# Nanobody designs against a TatD family nuclease-associated radical SAM protein

Target, possibly a single domain of the protein: MEHEPSVDEVKEAFNKYNLDDYDEIVFCGYGEPLMRINELIDVAKFIKEKSSIKIRINTNGLSDLIHNKKTAILLKDVIDAVSISLNAPNKEAYNRVTQPKFGEKSFDYMLDFAKDCKKYIKEVAFSVVDEISPEEIEESKQLAKKLDIPLRVRHKN

Starting nanobody, numbered sequentially: QVQLQESGGGLVQAGGSLRLSCAASGRTDSINIMAWFRQTPGKEREFVAAIWFSDGDTLYADSVKGRLTISRGNAKNTVSLQMNVLKPDDTAVYYCAAVAIVNNRLEIYWGQGTQVTVSS

Structure prediction before any mutation:
Amino acid sequence: MEHEPSVDEVKEAFNKYNLDDYDEIVFCGYGEPLMRINELIDVAKFIKEKSSIKIRINTNGLSDLIHNKKTAILLKDVIDAVSISLNAPNKEAYNRVTQPKFGEKSFDYMLDFAKDCKKYIKEVAFSVVDEISPEEIEESKQLAKKLDIPLRVRHKN
Amino acid sequence: QVQLQESGGGLVQAGGSLRLSCAASGRTDSINIMAWFRQTPGKEREFVAAIWFSDGDTLYADSVKGRLTISRGNAKNTVSLQMNVLKPDDTAVYYCAAVAIVNNRLEIYWGQGTQVTVSS
């Protein structure tokens, strides 16, 4: 384990881009980016050595459960923005819709992660997909307002 | 939003061949790079191969050169990994990745993976 080839190859691939031509880099996708938080941080630090480009993470917000520790502080000074998938306005709806791997504690841990991110990261937002009811969207907006975290409603496509 | 789905994994004897496929769906017009990574249990995810859609350029990890070939598939925004002369050390979950350019952003996506098992 003298060398982590996947990190080196990712760095090499980014050398083909003129990063200054782009507004931001976003870590996203169904393979939850914070699953590999140390690797993500290494790539993000490399990017910051080359450019002042904004770096954002789209995450399910369950990083503390994944790693069994507080993780938001690890993103400080490396990650500029975090978008956290709220997906439902309350714990009961969240559990029903997402059937989370970590069970009933997942919603509260996601909210706590979001609050921790506010301590260390310039931009923090929740997102919901517009497939939930208008009533649930409004309730989600009220929850986001209580936490002083903006809510974005996005289309699934 | 881009979704990646790998297929083609399975059990194969050492010295055999497999062809993996990765299909991108959703907002796929913006994909610029597709790549393969693999992960053996208890080890870090390692790079295997990448292809740039803009010019067809490819990149391979040294450990797989000459045995594995990445290529664009017949369907749009699909890539394949042709795997020849397989060794037990090639046993891993193989993950597809994509880099897309969307509204002046570089977006990085990962698939869920497909298992390849090479028996001696």
């Amino acid at each position: 384990m003298e060398h982590e080839p996947s990190v080196d190859e990712v760095k090499e691939a980014f050398n083909k881009y003129n990063l200054d031509d782009y507004d931001e880099i976003v870590f996203c996708g169904y393979g939850e980016p914070l699953m590999r938080i140390n690797e993500l941080i290494d790539v993000a630090k490399f990017i910051k050595e080359k450019s002042s480009i904004k770096i954002r993470i789209n995450t399910n917000g369950l990083s503390d459960l994944i790693h069994n520790k507080k993780t938001a502080i690890l993103l400080k000074d490396v990650i500029d923005a975090v978008s956290i998938s709220l997906n439902a306005p309350n714990k009961e709806a969240y559990n029903r819709v997402t059937q989370p791997k970590f069970g009933e504690k997942s919603f509260d841990y996601m909210l706590d992660f979001a609050k921790d991110c506010k301590k260390y990261i310039k931009e923090v937002a929740f997102s919901v997909v517009d497939e939930i009811s208008p009533e649930e969207i409004e309730e989600s907006k009220q929850l986001a307002k209580k936490l002083d975290i903006p809510l974005r409603v996005r289309h699934k496509n | 939003q881009v979704q990646l789905q790998e297929s083609g994994g399975g059990l194969v004897q050492a010295g055999g061949s497999l062809r993996l496929s990765c299909a991108a769906s959703g907002r796929t017009d913006s994909i610029n790079i597709m790549a393969w990574f693999r992960q053996t249990p208890g080890k870090e995810r390692e790079f295997v191969a990448a292809i740039w859609f803009s010019d067809g350029d490819t990149l391979y990890a040294d450990s797989v050169k000459g045995r594995l070939t990445i290529s664009r598939g017949n369907a749009k925004n699909t890539v394949s990994l042709q795997m020849n002369v397989l060794k037990p050390d090639d046993t891993a979950v193989y993950y597809c990745a994509a880099v897309a350019i969307v509204n002046n952003r570089l977006e990085i996506y990962w698939g869920q993976g497909t298992q390849v098992t090479v028996s001696s």

Nothing was measured in the lab: all structures and outcomes are a model's predictions.

## 1. Position 52

Mutating W to D at position 52, in CDR2, was predicted to strengthen binding. The tryptophan had rested against A13 and K16 on a target helix. Aspartate gave up A13 but formed a salt bridge with K16, suggesting that this lysine favored an opposite charge over an aromatic surface. This design became the parent.

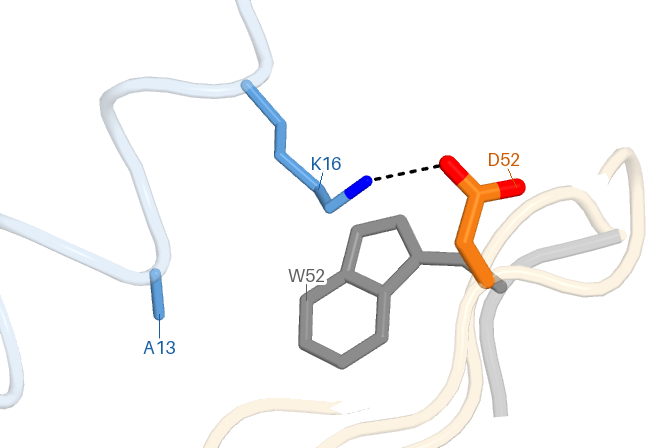
W to D at position 52 beside target A13 and K16, with the old side chain gray, the new one orange and target residues blue. Here and below, any dashes link polar atoms that lie close in one sampled model; a bond that most other predictions lack is treated as absent in the text.

## 2. Positions 52, 104 and 105

This design combined D to N at position 52 with two CDR3 mutations, N to S at 104 and R to K at 105. By the model, it was less likely to bind. Neutral N52 lost the salt bridge to target K16, and S104 kept only a backbone hydrogen bond to target D23, while K105 preserved arginine's contacts. Either loss could have been responsible, and the parent stayed.

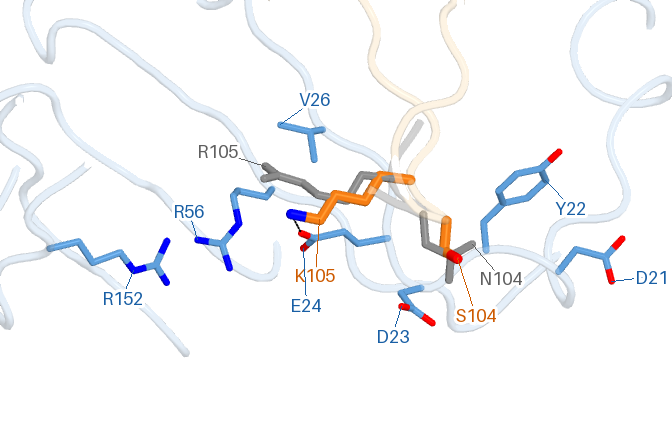
N to S at 104 and R to K at 105, near target D23, E24 and V26.

## 3. Positions 52, 107 and 108

Changing D to E at position 52, E to D at 107 and I to L at 108 weakened predicted binding, so none was kept. E52 still paired with target K16. Along the target strand bound by CDR3, however, the shorter D107 lost V26, L108 lost I25, and binder R105 no longer bridged to E24. A looser fit there may explain the result.

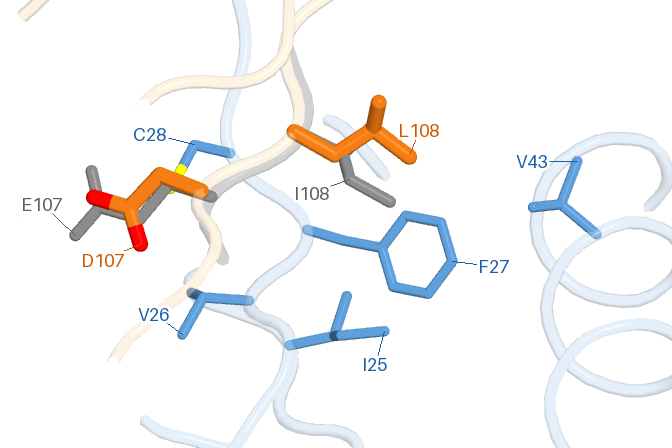
E to D at 107 and I to L at 108, along target I25 to C28.

## 4. Positions 33, 106 and 108

With I to G at position 33 in CDR1, L to K at 106 and I to L at 108, the design was far less likely to bind, by the model, and was dropped. It could not be placed reliably on the target. Glycine removed a side chain that had touched target K16 and Y17, and lysine put a charge where leucine had nestled among target Y17, Y22 and I25. Both were plausible causes.

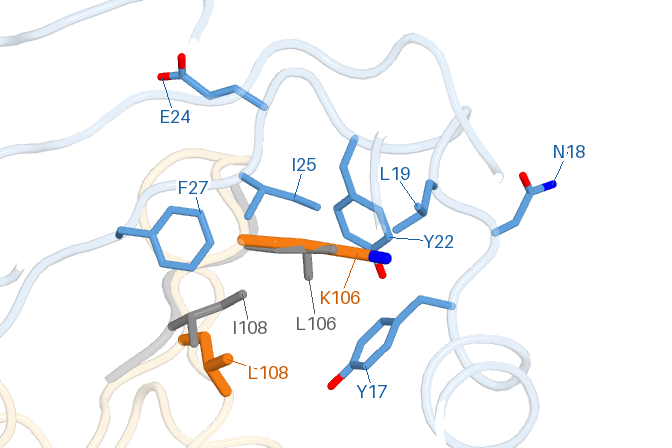
L to K at 106 and I to L at 108, laid onto the parent's pose near target Y17, Y22, I25 and F27.

## 5. Position 27

Mutating R to N at position 27, in CDR1, left predicted binding about the same. Arginine had touched the target's terminal N157, whereas asparagine found no consistent partner, so that contact appeared dispensable. The parent was retained.

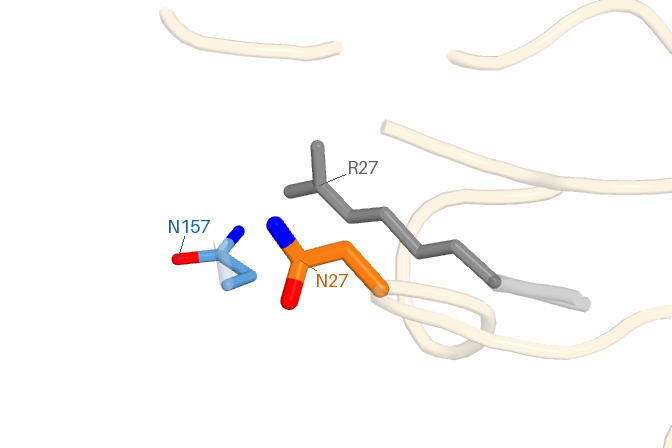
R to N at position 27, with target N157.

## 6. Position 27

R to T at position 27 also made no appreciable difference to predicted binding and was not kept. Threonine only grazed target N157, again suggesting that this position contributed little.

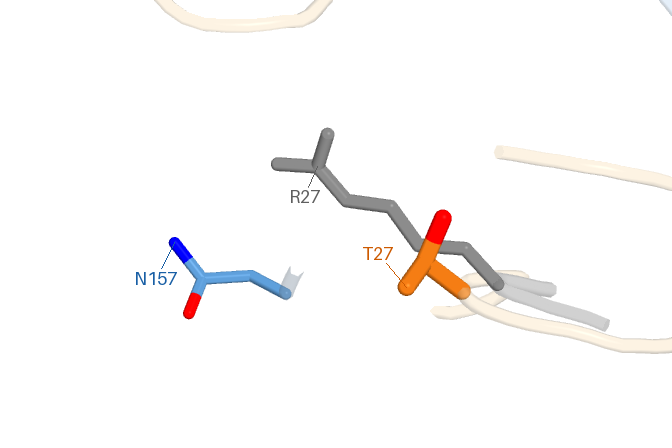
R to T at position 27, with target N157.

## 7. Positions 27, 32 and 105

Together, R to N at position 27, N to D at 32 in CDR1 and R to K at 105 were predicted to strengthen binding, giving a new parent. N32 had only brushed target Y17, but D32 leaned on it, hydrogen-bonded to it and added a salt bridge to target K16. N27 again lacked a steady contact, and K105 kept the bridge to target E24. The new contacts pointed toward D32, although it was never tested alone.

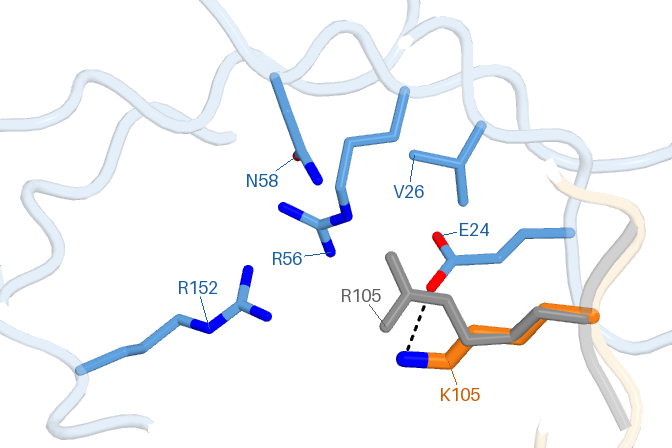
R to K at position 105, near target E24 and V26.

## 8. Position 106

L to F at position 106 was predicted to weaken binding sharply and was discarded. The ring kept leucine's contacts and also reached target F14 and L19. Yet binder D32 lost its bonds to target K16 and Y17, and binder V99 lost Y17. The extra bulk may have disturbed the arrangement around that tyrosine, outweighing the added hydrophobic contact.

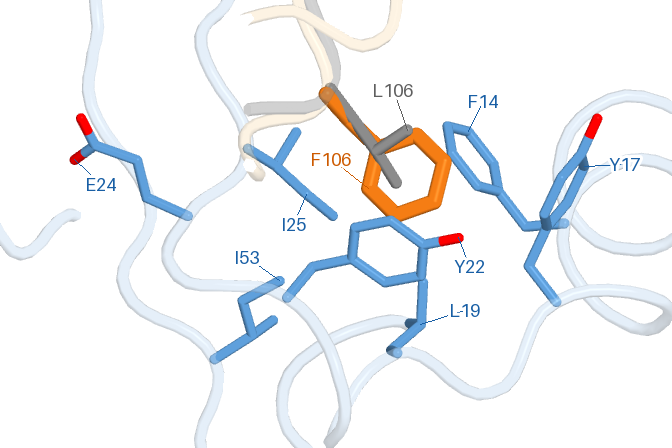
L to F at position 106, among target F14, Y17, L19, Y22 and I25.

## 9. Positions 105, 106 and 109

Mutating K to Y at position 105, L to Y at 106 and Y to L at 109 made binding far less likely, by the model, and yielded no dependable pose. The mutations removed the charge paired with target E24, put another ring at 106 and replaced the tyrosine lying on target C28 and G29. Their effects could not be separated, and the parent stood.

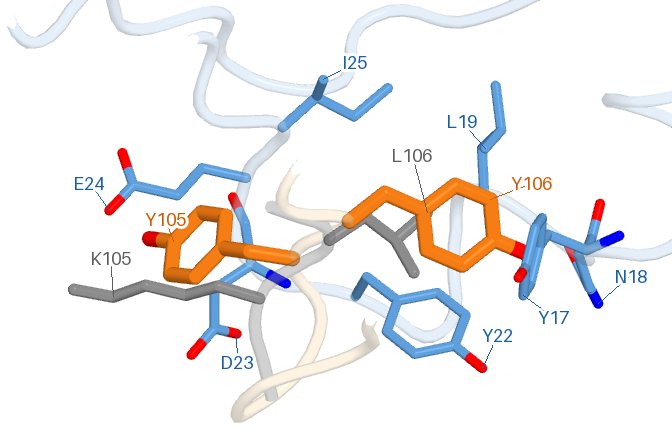
K to Y at 105 and L to Y at 106, laid onto the parent's pose near target Y17, Y22, E24 and I25.

## 10. Positions 32, 52 and 105

The design with D to N at position 32, D to F at 52 and K to R at 105 was predicted to bind more weakly and was set aside. Both replaced aspartates had formed salt bridges to target K16. Binder D55 and D57 took over that role, apparently without making up the loss. R105 still paired with target E24 but no longer lay against V26.

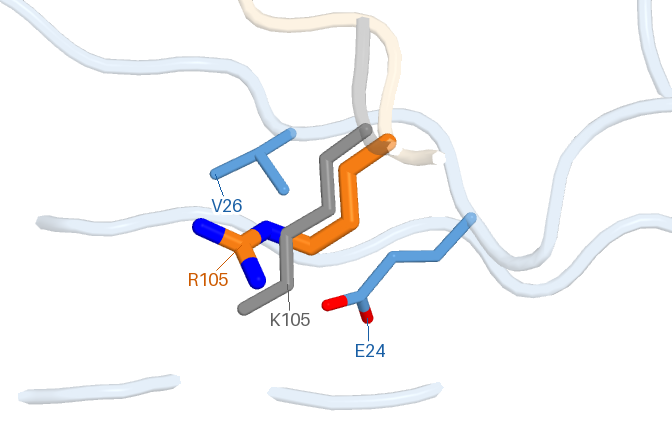
K to R at position 105, beside target E24 and V26.

## 11. Position 108

On its own, I to L at position 108 left predicted binding essentially unchanged and was not adopted. Leucine kept the contacts with target I25 and F27 and the backbone hydrogen bonds to V26 and C28, while adding F14. This suggested that it was not the main problem in designs 3 and 4, though their parent differed.

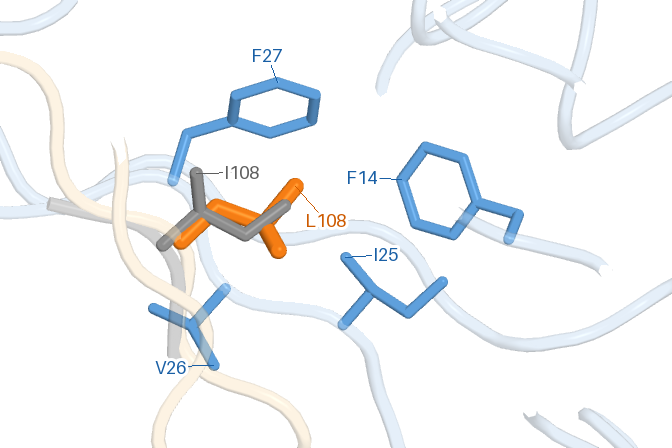
I to L at position 108, near target F14, I25 and F27.

## 12. Positions 33, 99 and 108

Mutating I to E at position 33, V to W at 99 in CDR3 and I to F at 108 made the design more likely to bind, by the model. E33 supplemented nonpolar contact with a salt bridge to target K16 and a hydrogen bond to Y17. W99 covered target A13, F14 and Y17, where valine had reached only Y17. F108 exchanged target I25 for V10 and F14 while keeping F27. Both charge pairing and fuller hydrophobic coverage may have helped, and all three mutations passed into the new parent.

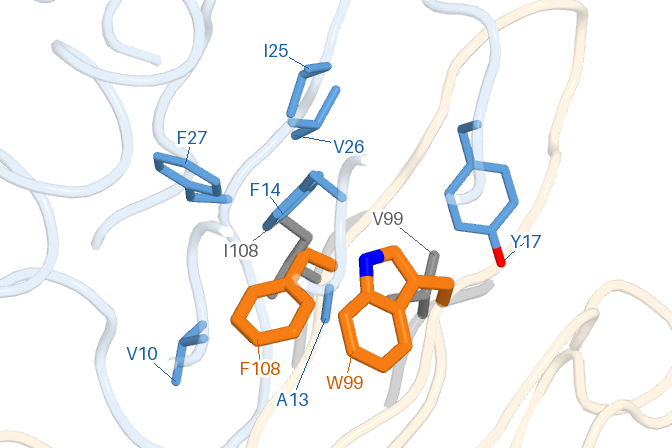
V to W at 99 and I to F at 108, near target V10, A13, F14, Y17 and F27.

## 13. Position 104

Predicted binding strengthened with N to G at position 104, which was carried forward. Both residues made only a backbone hydrogen bond to target D23, so the contacts did not explain the gain. Glycine may have eased a strained turn in CDR3.

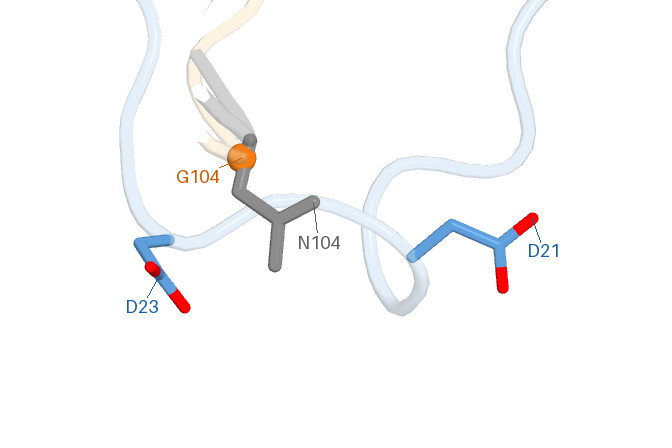
N to G at position 104, near target D21 and D23.

## 14. Position 107

E to P at position 107 was predicted to weaken binding severely, leaving no reliable pose, and the parent remained. Glutamate had touched target V26, while its neighbors at 106 and 108 hydrogen-bonded to the target's backbone. Proline, which restricts the backbone and lacks an amide hydrogen, probably distorted this paired strand.

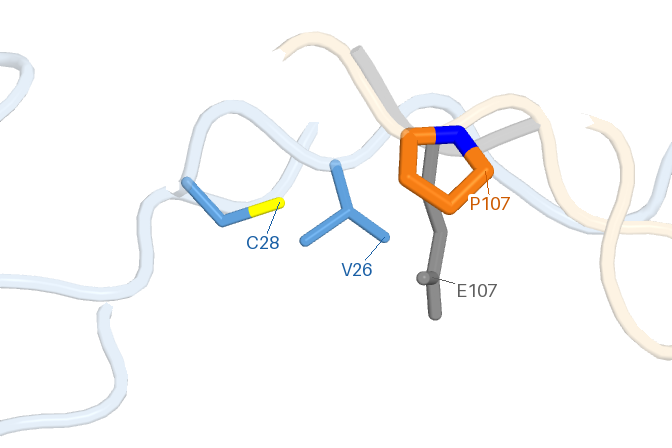
E to P at position 107, beside target V26 and C28.

## 15. Positions 59, 108 and 109

Combining L to N at position 59 in CDR2, F to L at 108 and Y to W at 109 made binding much less likely, by the model. The design had no trustworthy pose and was dropped. Polar asparagine replaced a leucine touching target V7, leucine offered less surface to target V10, F14 and F27, and tryptophan may have crowded target C28 and G29. No single cause was isolated.

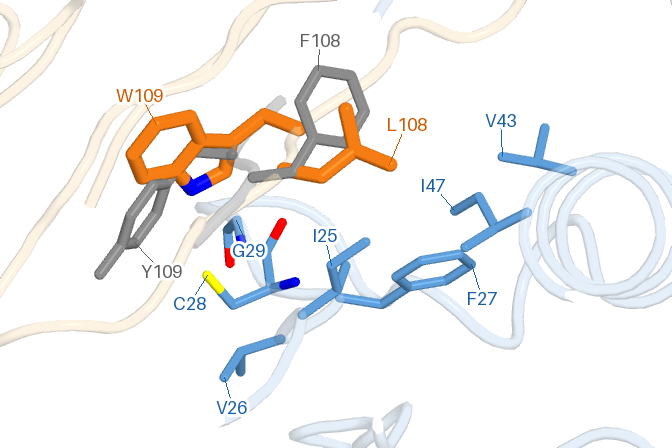
F to L at 108 and Y to W at 109, along target I25 to G29.

## What the target favored

Design 13 was the best overall, with a confidently modelled interface and far stronger predicted binding than the start: QVQLQESGGGLVQAGGSLRLSCAASGNTDSIDEMAWFRQTPGKEREFVAAIDFSDGDTLYADSVKGRLTISRGNAKNTVSLQMNVLKPDDTAVYYCAAWAIVNGKLEFYWGQGTQVTVSS

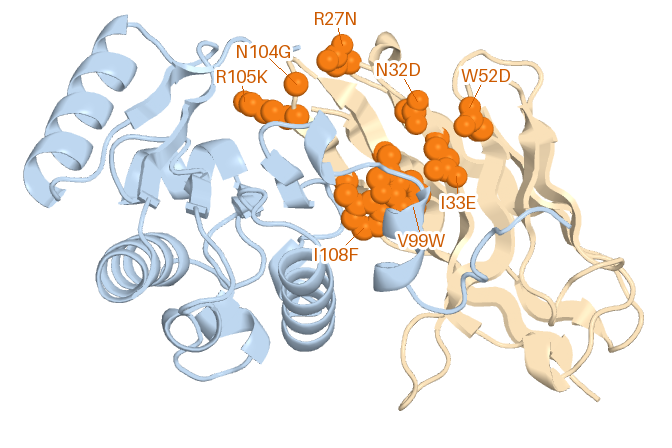
The final complex, with the target pale blue, the binder pale orange and side chains that differ from the start as orange spheres.

The predictions favored a CDR3 paired with the target's strand, with binder positions 104, 106 and 108 hydrogen-bonding to the backbones of target D23, E24, V26 and C28. Glycine suited 104, and a positive side chain at 105 matched target E24. Leucine fitted at 106, among target Y17, Y22 and I25. The best design also had aromatics at 99 and 108, against target F14 and its neighbors, and acids at 32, 33 and 52 around target K16, although several of these arrived together. Framework F37, F47 and W110 extended the contact around target V7 to V10, while binder position 27 mattered little.

The predictions argued most clearly against phenylalanine at 106 and proline at 107. Evidence from combined mutations also discouraged lysine or tyrosine at 106, removing the acids around target K16, and replacing binder L59 or Y109.